Reading an antibody interface with acylphosphatase

An arginine near the C terminus of Burkholderia ambifaria acylphosphatase offers a binder both a positive charge and a long side chain to lean against. In the starting design, an antibody Fv, the heavy chain gathers around this arginine, while the light chain covers a hydrophobic patch and the target's glutamine-rich tail. Every structure here is predicted, and every verdict on binding is computed from those structures, not measured.

Target sequence: MSRNELDERIETYYVRVRGVVQGVGFRHATVREAHALKLRGWVANLEDGSVEAMIQGPGAQIDRMLAWLRHGPPAARVTEVTFEERLIERRFDRFQQQ

Starting design: VH: EVTLKESGPALVKPTQTLTLTCTFSGFSFDGDDDRIGWIRQPPGKALEWLANIWADDDKNYNPSLKNRLTISKDTSKNQVVLTMTNMDPVDTATYYCARKAYDEKPVWGQGTMVTVSS VL: DIQMTQSPSSLSASVGDRVTITCLASEDIFDFLAWYQQKPGKAPKLLIYAANNLQSGVPSRFSGSGSGTDYTLTISSLQPEDFATYYCQQEIAYPWTFGGGTKVEIK

A model of the two together, with the target as the first chain:
């Protein structure tokens, strides 16, 4: 991959995923997909049954991750994905789960 | 039962290279989130993280110790190895290896004391 | 590096006392905070992960709270086996850093 303009534009998005998304391997699958896309950040379960994530990387890779999150792993039934750009100075490391 | 055990020299002279081995059992070290790392603790002082190696051979190092640390694994021997160059008396510490994997309780070795002195 | 400032560095308390230990991160760590207990000559033992989740097998008198940069470990009723040094650790960014520790001693 070229290390030009795309590497200079690291974006960060806070994401919320709703549906049947806990207890279905969602966080683990999210980590695997993020690693394949070279994204950084994290994923965690929320008490209301949703999943939240912070994803960081080039805009093209973020778009692919958001598209994947609309479906998730086979056992999941995603009903809504919302996202909001965050201005965060910290560069996250290897994508991880809580 | 998951276990980890550190081994290596108890005494190292200044400037020498320290080699520590973490021998593990009870798991396959093949999961995407599976990692083994090294943490040290000087006598009476706080814990300091040194390095991680992931099952996919990704590695992370404490930047304050950059160029002194090398971490590697040999899964056929159930071993993770840490090499630390140019040892100094301030590196005297108990060295631990520890494992963390998805949704599993972290497991620490018992630790091995390394003294660096003339 | 993310600095973890832990206080107090030591405390003396009686069996049955409520004990609180605080940990301040130099930047938001998004609840990626662990609390460890360490007894002399032993490896650290995980008590709390993700700021407020009790690790299995840990007594319910231990609890974690906080968010953002400010986190607290509470022991609701100190027991004789709780004499130890306690450490917080952030797990959001490398290098993973620990607080300086809090030594809990019996009065």
């Amino acid at each position: 991959m070229s290390r030009n303009e795309l590497d200079e534009r690291i974006e960060t998005y806070y994401v919320r995923v709703r549906g049947v998304v806990q207890g279905v391997g969602f966080r683990h699958a999210t980590v695997r997909e993020a690693h394949a896309l070279k994204l950084r950040g994290w994923v965690a379960n929320l008490e209301d049954g949703s999943v939240e994530a912070m994803i960081q990387g080039p805009g093209a890779q973020i778009d692919r991750m958001l598209a994947w999150l609309r479906h998730g792993p086979p056992a999941a039934r995603v009903t809504e994905v919302t996202f909001e750009e965050r201005l965060i100075e910290r560069r996250f490391d290897r994508f991880q789960q809580q | 039962e998951v276990t980890l055990k550190e081994s290596g020299p108890a005494l190292v002279k200044p400037t020498q290279t320290l080699t520590l081995t973490c021998t593990f059992s009870g798991f396959s070290f093949d999961g995407d989130d599976d990692r083994i790392g090294w943490i040290r603790q000087p006598p009476g002082k706080a814990l300091e993280w040194l390095a991680n190696i992931w099952a996919d051979d990704d590695k992370n190092y404490n930047p304050s110790l950059k160029n002194r640390l090398t971490i590697s694994k040999d899964t056929s021997k159930n071993q993770v190895v840490l090499t630390m160059t140019n040892m100094d008396p301030v590196d005297t510490a108990t060295y631990y290896c520890a494992r963390k994997a998805y949704d599993e309780k972290p497991v620490w070795g018992q630790g091995t004391m390394v003294t660096v002195s003339s | 590096d993310i600095q973890m400032t832990q206080s107090p560095s030591s405390l003396s308390a009686s069996v049955g006392d409520r004990v609180t230990i605080t940990c301040l991160a130099s930047e938001d760590i998004f609840d990626f905070l662990a609390w460890y207990q360490q007894k002399p000559g032993k490896a650290p033992k995980l008590l709390i992960y993700a700021a407020n989740n009790l690790q299995s097998g840990v007594p319910s008198r231990f609890s974690g709270s906080g968010s953002g940069t400010d986190y607290t470990l509470t022991i609701s009723s100190l027991q004789p086996e709780d004499f130890a040094t306690y450490y917080c650790q952030q797990e959001i960014a490398y290098p993973w850093t620990f607080g300086g520790g809090t030594k809990v001693e019996i009065k």

Numbering runs sequentially along each chain, without an antibody scheme. Binder residues are marked heavy or light, and unmarked residues belong to the target. Each mutant is made from, and compared with, the best design so far, called the reference.

The first mutant combines heavy Y102H in CDR-H3 with light Y94R in CDR-L3. Heavy Tyr102 rests against the target's His28 and Gln97, and light Tyr94 against Asp93. The mutant is predicted to bind better and becomes the reference. Heavy His102 holds no lasting contact, light Arg94 makes a backbone-to-backbone hydrogen bond with Arg91, and heavy Asp32 and Asp58 gain salt bridges to target Arg94 and Arg40, respectively. A positive charge may suit the neighbourhood of Asp93, but neither change is tested alone.

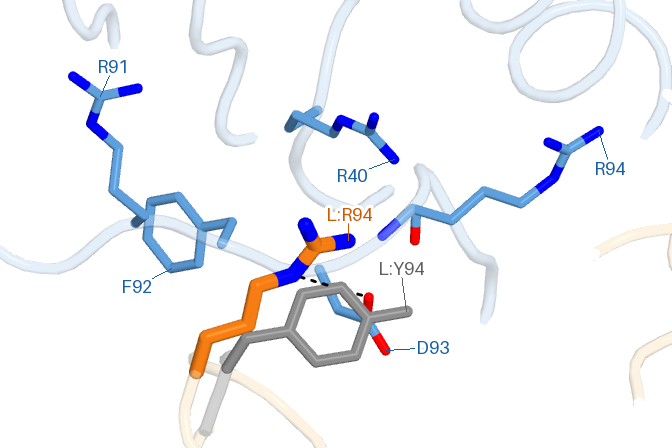
Light Y94R near target Arg91 and Asp93, with the old binder laid onto the new pose, the old side chain gray, the new one orange and target residues blue. Throughout, dashed lines are the polar contacts of just the one model drawn; only those that persist from model to model count as bonds in the text.

Light F30Y and D31N alter neighbours in CDR-L1. Light Phe30 lies against Trp42 and Met54, and both positions have backbone hydrogen bonds with Gln98. This pair is predicted to bind better, so both changes carry forward. The bonds to Gln98 persist, light Tyr30 also reaches Phe92, and light Ala50 meets Gln98, although the newly gained heavy-chain salt bridges disappear. Fuller coverage of the hydrophobic patch may help, as may removing a negative charge near the target's C terminus.

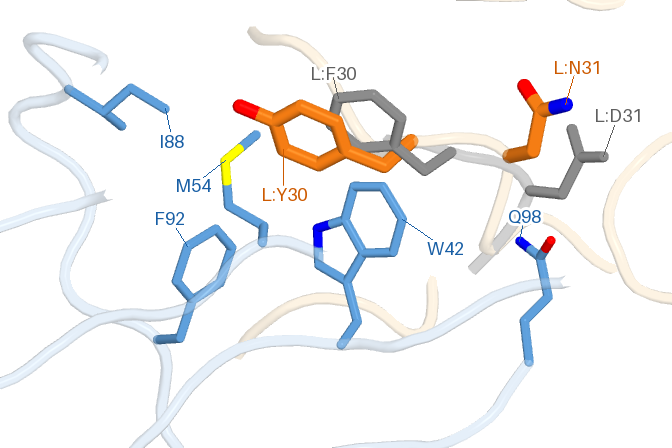
Light F30Y and D31N beside target Trp42, Met54, Phe92 and Gln98.

Heavy D33N in CDR-H1 comes with heavy N60S in CDR-H2. Heavy Asp33 forms a salt bridge with target Arg94, while heavy Asn60 only grazes Asp93. The result is predicted to bind far worse. Heavy Asn33 hydrogen-bonds to target Arg94 and heavy Ser60 to Asp93, but heavy Asp32 loses its salt bridge to target Arg32 and light Tyr30 leaves Phe92. The new bonds apparently do not repay these losses.

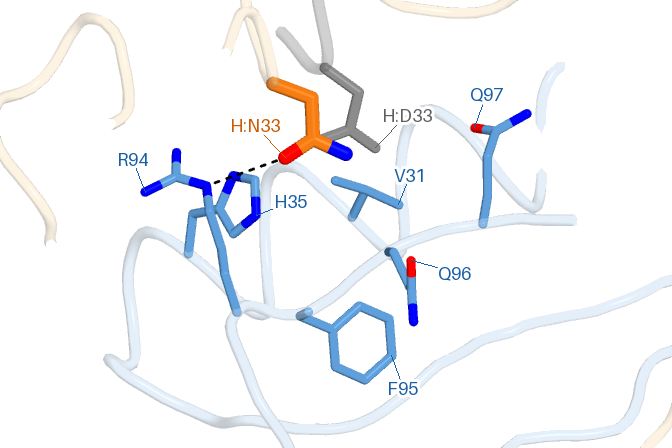
Heavy D33N with target Val31, His35 and Arg94.

Heavy D33Y and W54Q replace that same aspartate and the CDR-H2 tryptophan that leans on target Arg94. This mutant is predicted to bind much worse than the reference. It cannot be placed reliably on the target, so its contacts are unknown. Taking both a charge and an aromatic face away from the arginine is a plausible cause.

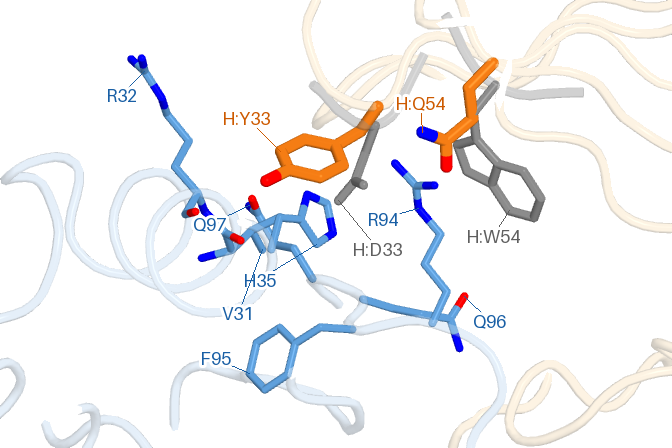
Heavy D33Y and W54Q, laid onto the reference pose, near target His35 and Arg94.

Heavy D58L in CDR-H2 is paired with light N31Q. Heavy Asp58 makes a salt bridge to target Arg94, and light Asn31 has a backbone hydrogen bond with Gln98. Binding is predicted to be far worse, and no dependable pose emerges. Leucine cannot pair with a charge, which may explain the loss, though the longer glutamine could contribute.

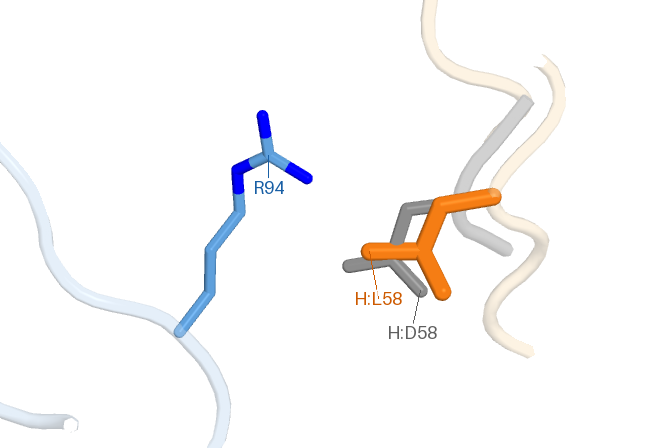
Heavy D58L, laid onto the reference pose, beside target Arg94.

Heavy H102Y restores the starting tyrosine, and light W96Y puts a smaller ring in CDR-L3. In the reference, heavy His102 now touches Gln97, and light Trp96 just brushes target Gln96. Predicted to bind better, this mutant becomes the reference. Heavy Tyr102 spans His28 and Gln97, and light Tyr96 hydrogen-bonds to Asp93. Trading a marginal contact for a hydrogen bond probably helps, but the restored heavy-chain packing may share the credit.

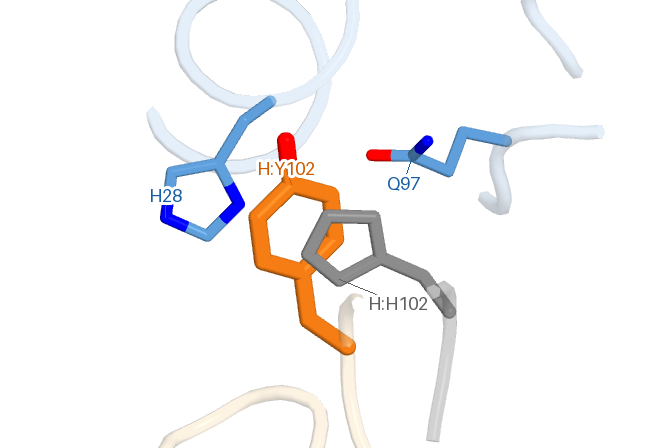
Heavy H102Y with target His28 and Gln97.

Heavy D58Q neutralizes a partner of target Arg94, while light F32L replaces a CDR-L1 ring nestled among Trp42, Gln96, Gln97 and Gln98. The combination is predicted to bind far worse. Its placement is too uncertain to read contacts from. Glutamine cannot form the salt bridge, and leucine probably covers less of the space between Trp42 and the tail.

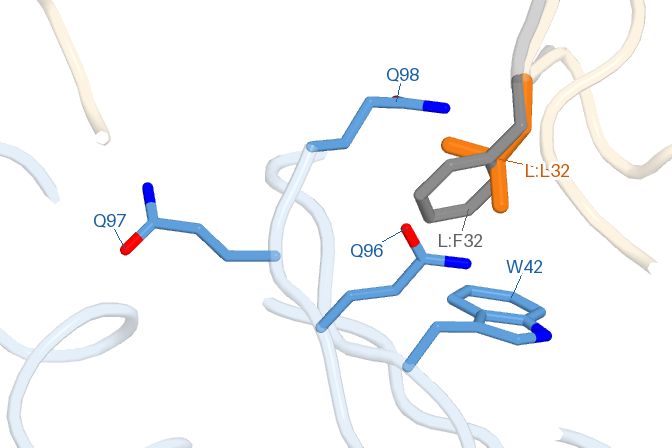
Light F32L, laid onto the reference pose, among target Trp42, Gln96, Gln97 and Gln98.

Next come heavy D33M and D58E. In the current reference, heavy Asp33 only skims Val31, His35 and target Arg94, while heavy Asp58 keeps its salt bridge. The mutant is predicted to bind much worse. The pose shifts: heavy Met33 settles against Val31 and His35, heavy Glu58 finds no stable partner, and heavy Trp54 and Asp56 both lose target Arg94. Keeping the charge is apparently not enough here, although either longer side chain could drive the shift.

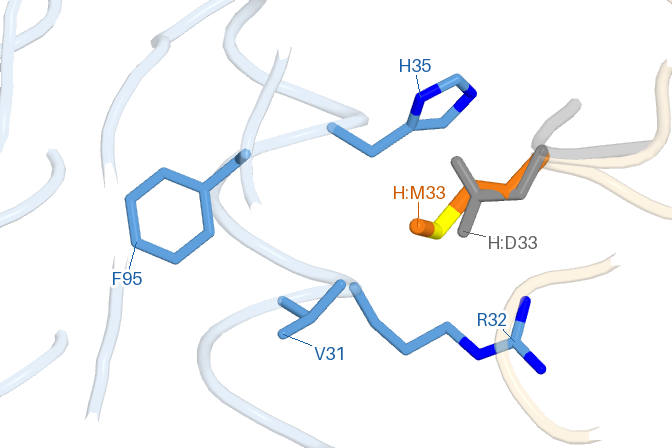
Heavy D33M near target Val31 and His35, with the old binder laid onto the new pose.

Heavy D58L returns, now with light E91R in CDR-L3. The original residues provide a salt bridge to target Arg94 and a backbone hydrogen bond with Gln96, respectively. Far worse binding is predicted. Heavy Leu58 still touches the arginine and light Arg91 keeps the backbone bond, but light Asn31 loses its bond with Gln98. Nonpolar contact seems a poor substitute for the salt bridge, and the light-chain charge reversal may add a cost.

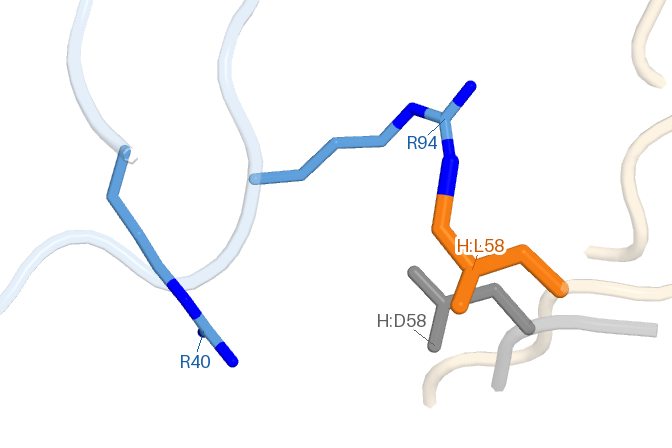
Heavy D58L with target Arg40 and Arg94.

Heavy D56E lengthens another CDR-H2 aspartate paired with target Arg94, and light Y30K replaces the ring covering Trp42, Met54 and Phe92. This mutant is predicted to bind far worse, with no trustworthy pose. Lysine is likely a poor match for the hydrophobic patch, and glutamate may hold its charge in the wrong place.

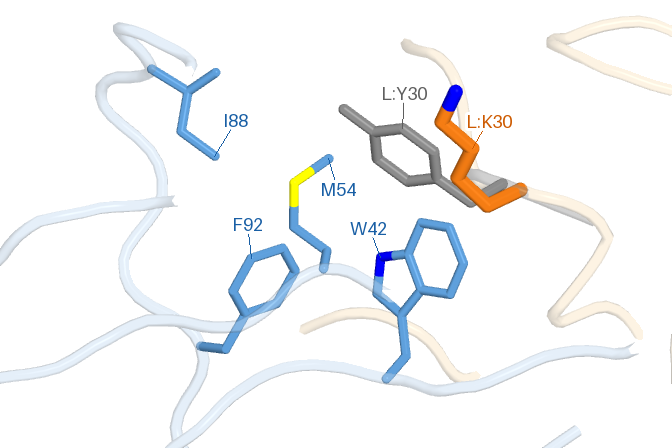
Light Y30K beside target Trp42, Met54, Ile88 and Phe92.

Light N31D and I92Y change a backbone partner of Gln98 and a CDR-L3 isoleucine seated against Trp42 and Phe92. Together they are predicted to make binding much worse, and the pose is uncertain. Because light Asp31 is accommodated in earlier designs, suspicion falls on crowding by the tyrosine, though that change is not isolated.

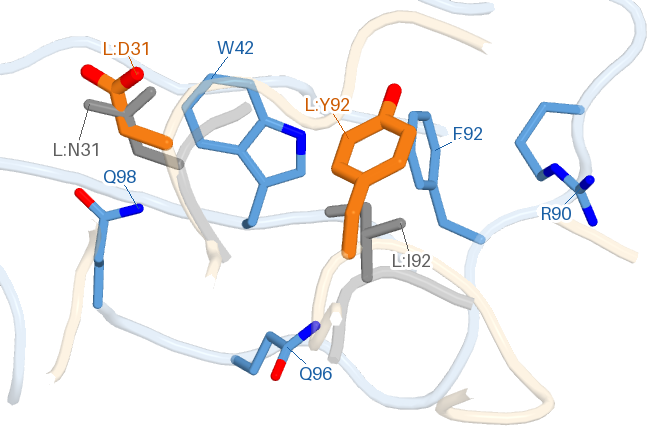
Light I92Y and N31D, laid onto the reference pose, near target Trp42, Phe92 and Gln98.

Heavy D58Y and light E91L exchange acids for uncharged residues, one at the salt bridge to target Arg94 and the other at the backbone bond with Gln96. The mutant is predicted to bind far worse. Without a reliable pose, the explanation is tentative, but losing the short acid beside the arginine fits the other changes at heavy position 58.

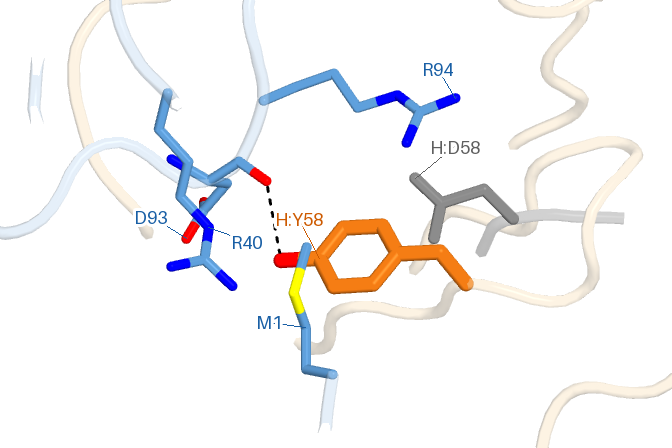
Heavy D58Y with target Arg40, Asp93 and Arg94.

Light Y30M and E91N replace the ring on the hydrophobic patch and the glutamate bonded through the backbone to Gln96. Here the prediction is much worse binding. Light Asn91 preserves that bond, but light Met30 reaches only Met54, and light Ile92 loses Trp42. A flexible chain probably cannot cover the patch as a broad ring does, although the lost acid may matter too.

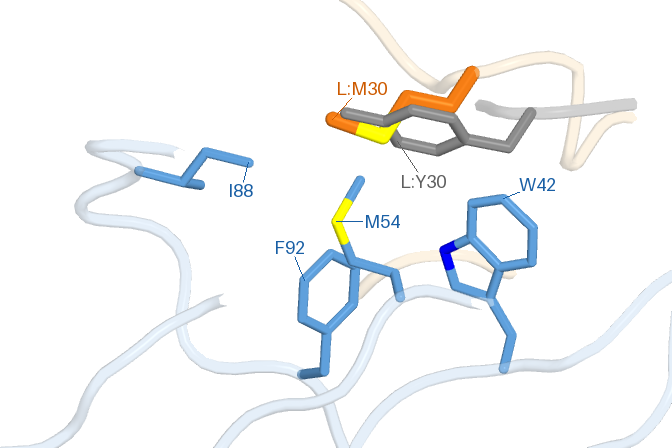
Light Y30M with target Trp42, Met54 and Phe92.

Light E27V in CDR-L1 accompanies light R94Q. Light Glu27 forms a salt bridge with Arg90, and light Arg94 by now lies against Asp93, with both a salt bridge and a backbone hydrogen bond. This pair is predicted to bind far worse. Light Val27 scarcely reaches Arg90, and light Gln94 retains only the backbone bond. The loss of complementary charges is the likely reason.

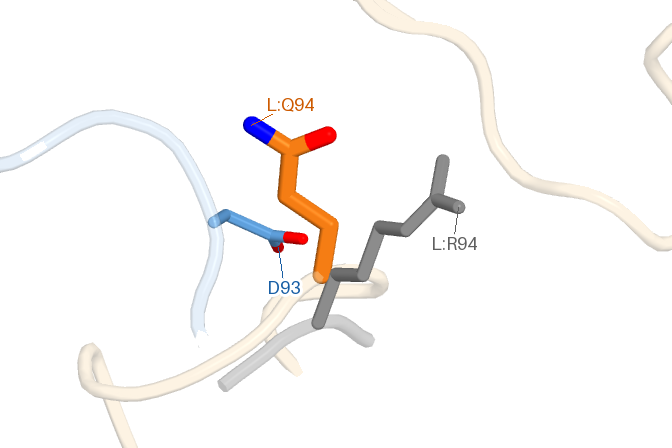
Light R94Q beside target Asp93.

Heavy W54Y shrinks the ring against target Arg94, and light Y96K replaces the tyrosine hydrogen-bonded to Asp93. The mutant is predicted to bind much worse. Yet heavy Tyr54 still meets the arginine, light Lys96 forms a salt bridge with Asp93, and other salt bridges appear. Light Tyr30 loses Phe92, light Ala50 loses Gln98 and light Arg94 loses its backbone bond, but these mixed contacts do not readily explain so large a drop.

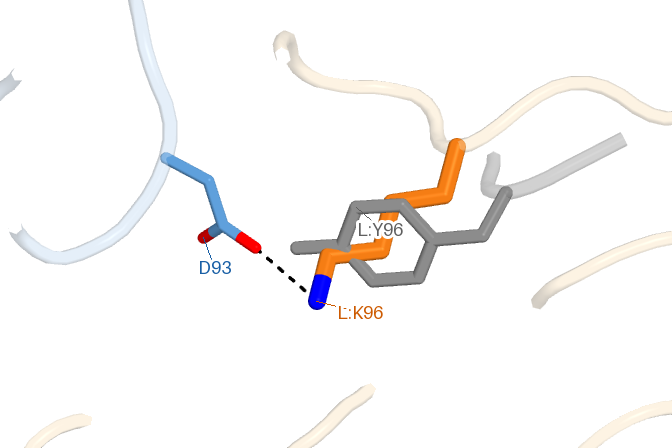
Light Y96K beside target Asp93.

Heavy D56W and light A50T enlarge an acidic partner of target Arg94 and a small CDR-L2 residue touching Gln98. Binding is predicted to be far worse, and the antibody has no convincing placement. Tryptophan removes a charge and may crowd the arginine, while branched threonine may fit poorly against the tail.

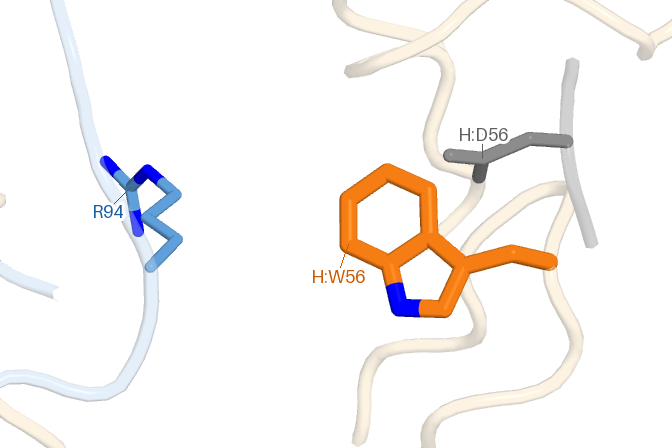
Heavy D56W beside target Arg94.

Heavy Y102N removes the ring against His28 and Gln97, and light A93H enlarges a CDR-L3 residue touching Arg90. This mutant is predicted to bind about as well as the reference, which stays in place. Heavy Asn102 keeps only Gln97, light His93 touches Arg90 and Phe92, and light Ile2 in the framework loses Arg90. Both positions may be tolerant, or a gain may offset a loss.

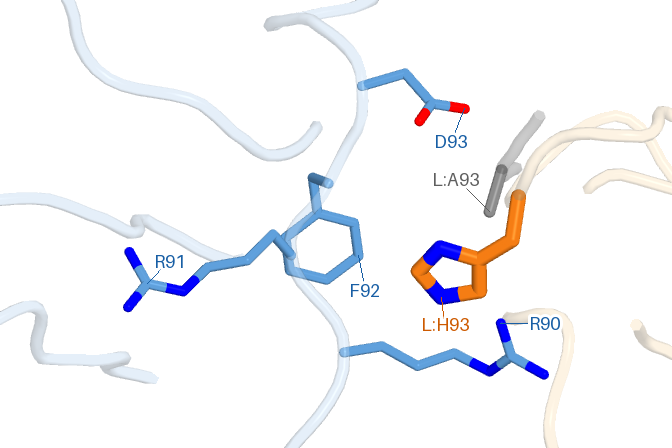
Light A93H with target Arg90 and Phe92.

The best design overall is the reference established by heavy H102Y and light W96Y, and it is predicted to bind far better than the start, with a confidently modelled interface. It carries light F30Y, D31N, Y94R and W96Y, while the heavy chain is back to its starting sequence.

Final design: VH: EVTLKESGPALVKPTQTLTLTCTFSGFSFDGDDDRIGWIRQPPGKALEWLANIWADDDKNYNPSLKNRLTISKDTSKNQVVLTMTNMDPVDTATYYCARKAYDEKPVWGQGTMVTVSS VL: DIQMTQSPSSLSASVGDRVTITCLASEDIYNFLAWYQQKPGKAPKLLIYAANNLQSGVPSRFSGSGSGTDYTLTISSLQPEDFATYYCQQEIARPYTFGGGTKVEIK

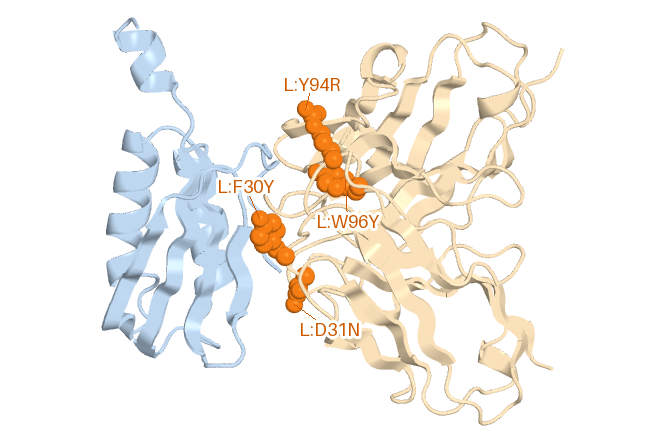
The whole final complex, with the target pale blue, the binder pale orange and side chains that differ from the start as orange spheres.

Since every mutant carries paired changes, the preferences of single positions remain inferences. Around target Arg94, the predictions favor short acids at heavy 56 and 58, with tryptophan at heavy 54. Over Trp42, Met54 and Phe92, they favor the rings of light Tyr30 and light Phe32 beside the compact light Ile92. Target Asp93 is best served by light Arg94 and the hydrogen bond from light Tyr96, and Arg90 by light Glu27. Along the glutamine tail, the favored arrangement keeps backbone bonds at light Asn31 and light Glu91, with a small residue at light 50.

Heavy 102 and light 93 appear to leave the most room for variation. Elsewhere, the predictions argue against neutralizing or lengthening the aspartates near target Arg94, including heavy Asp33, against swapping the light-chain rings for flexible or charged side chains, and against adding bulk at light 92. They favor keeping charge pairing and hydrophobic coverage intact together over gaining a salt bridge at the expense of either.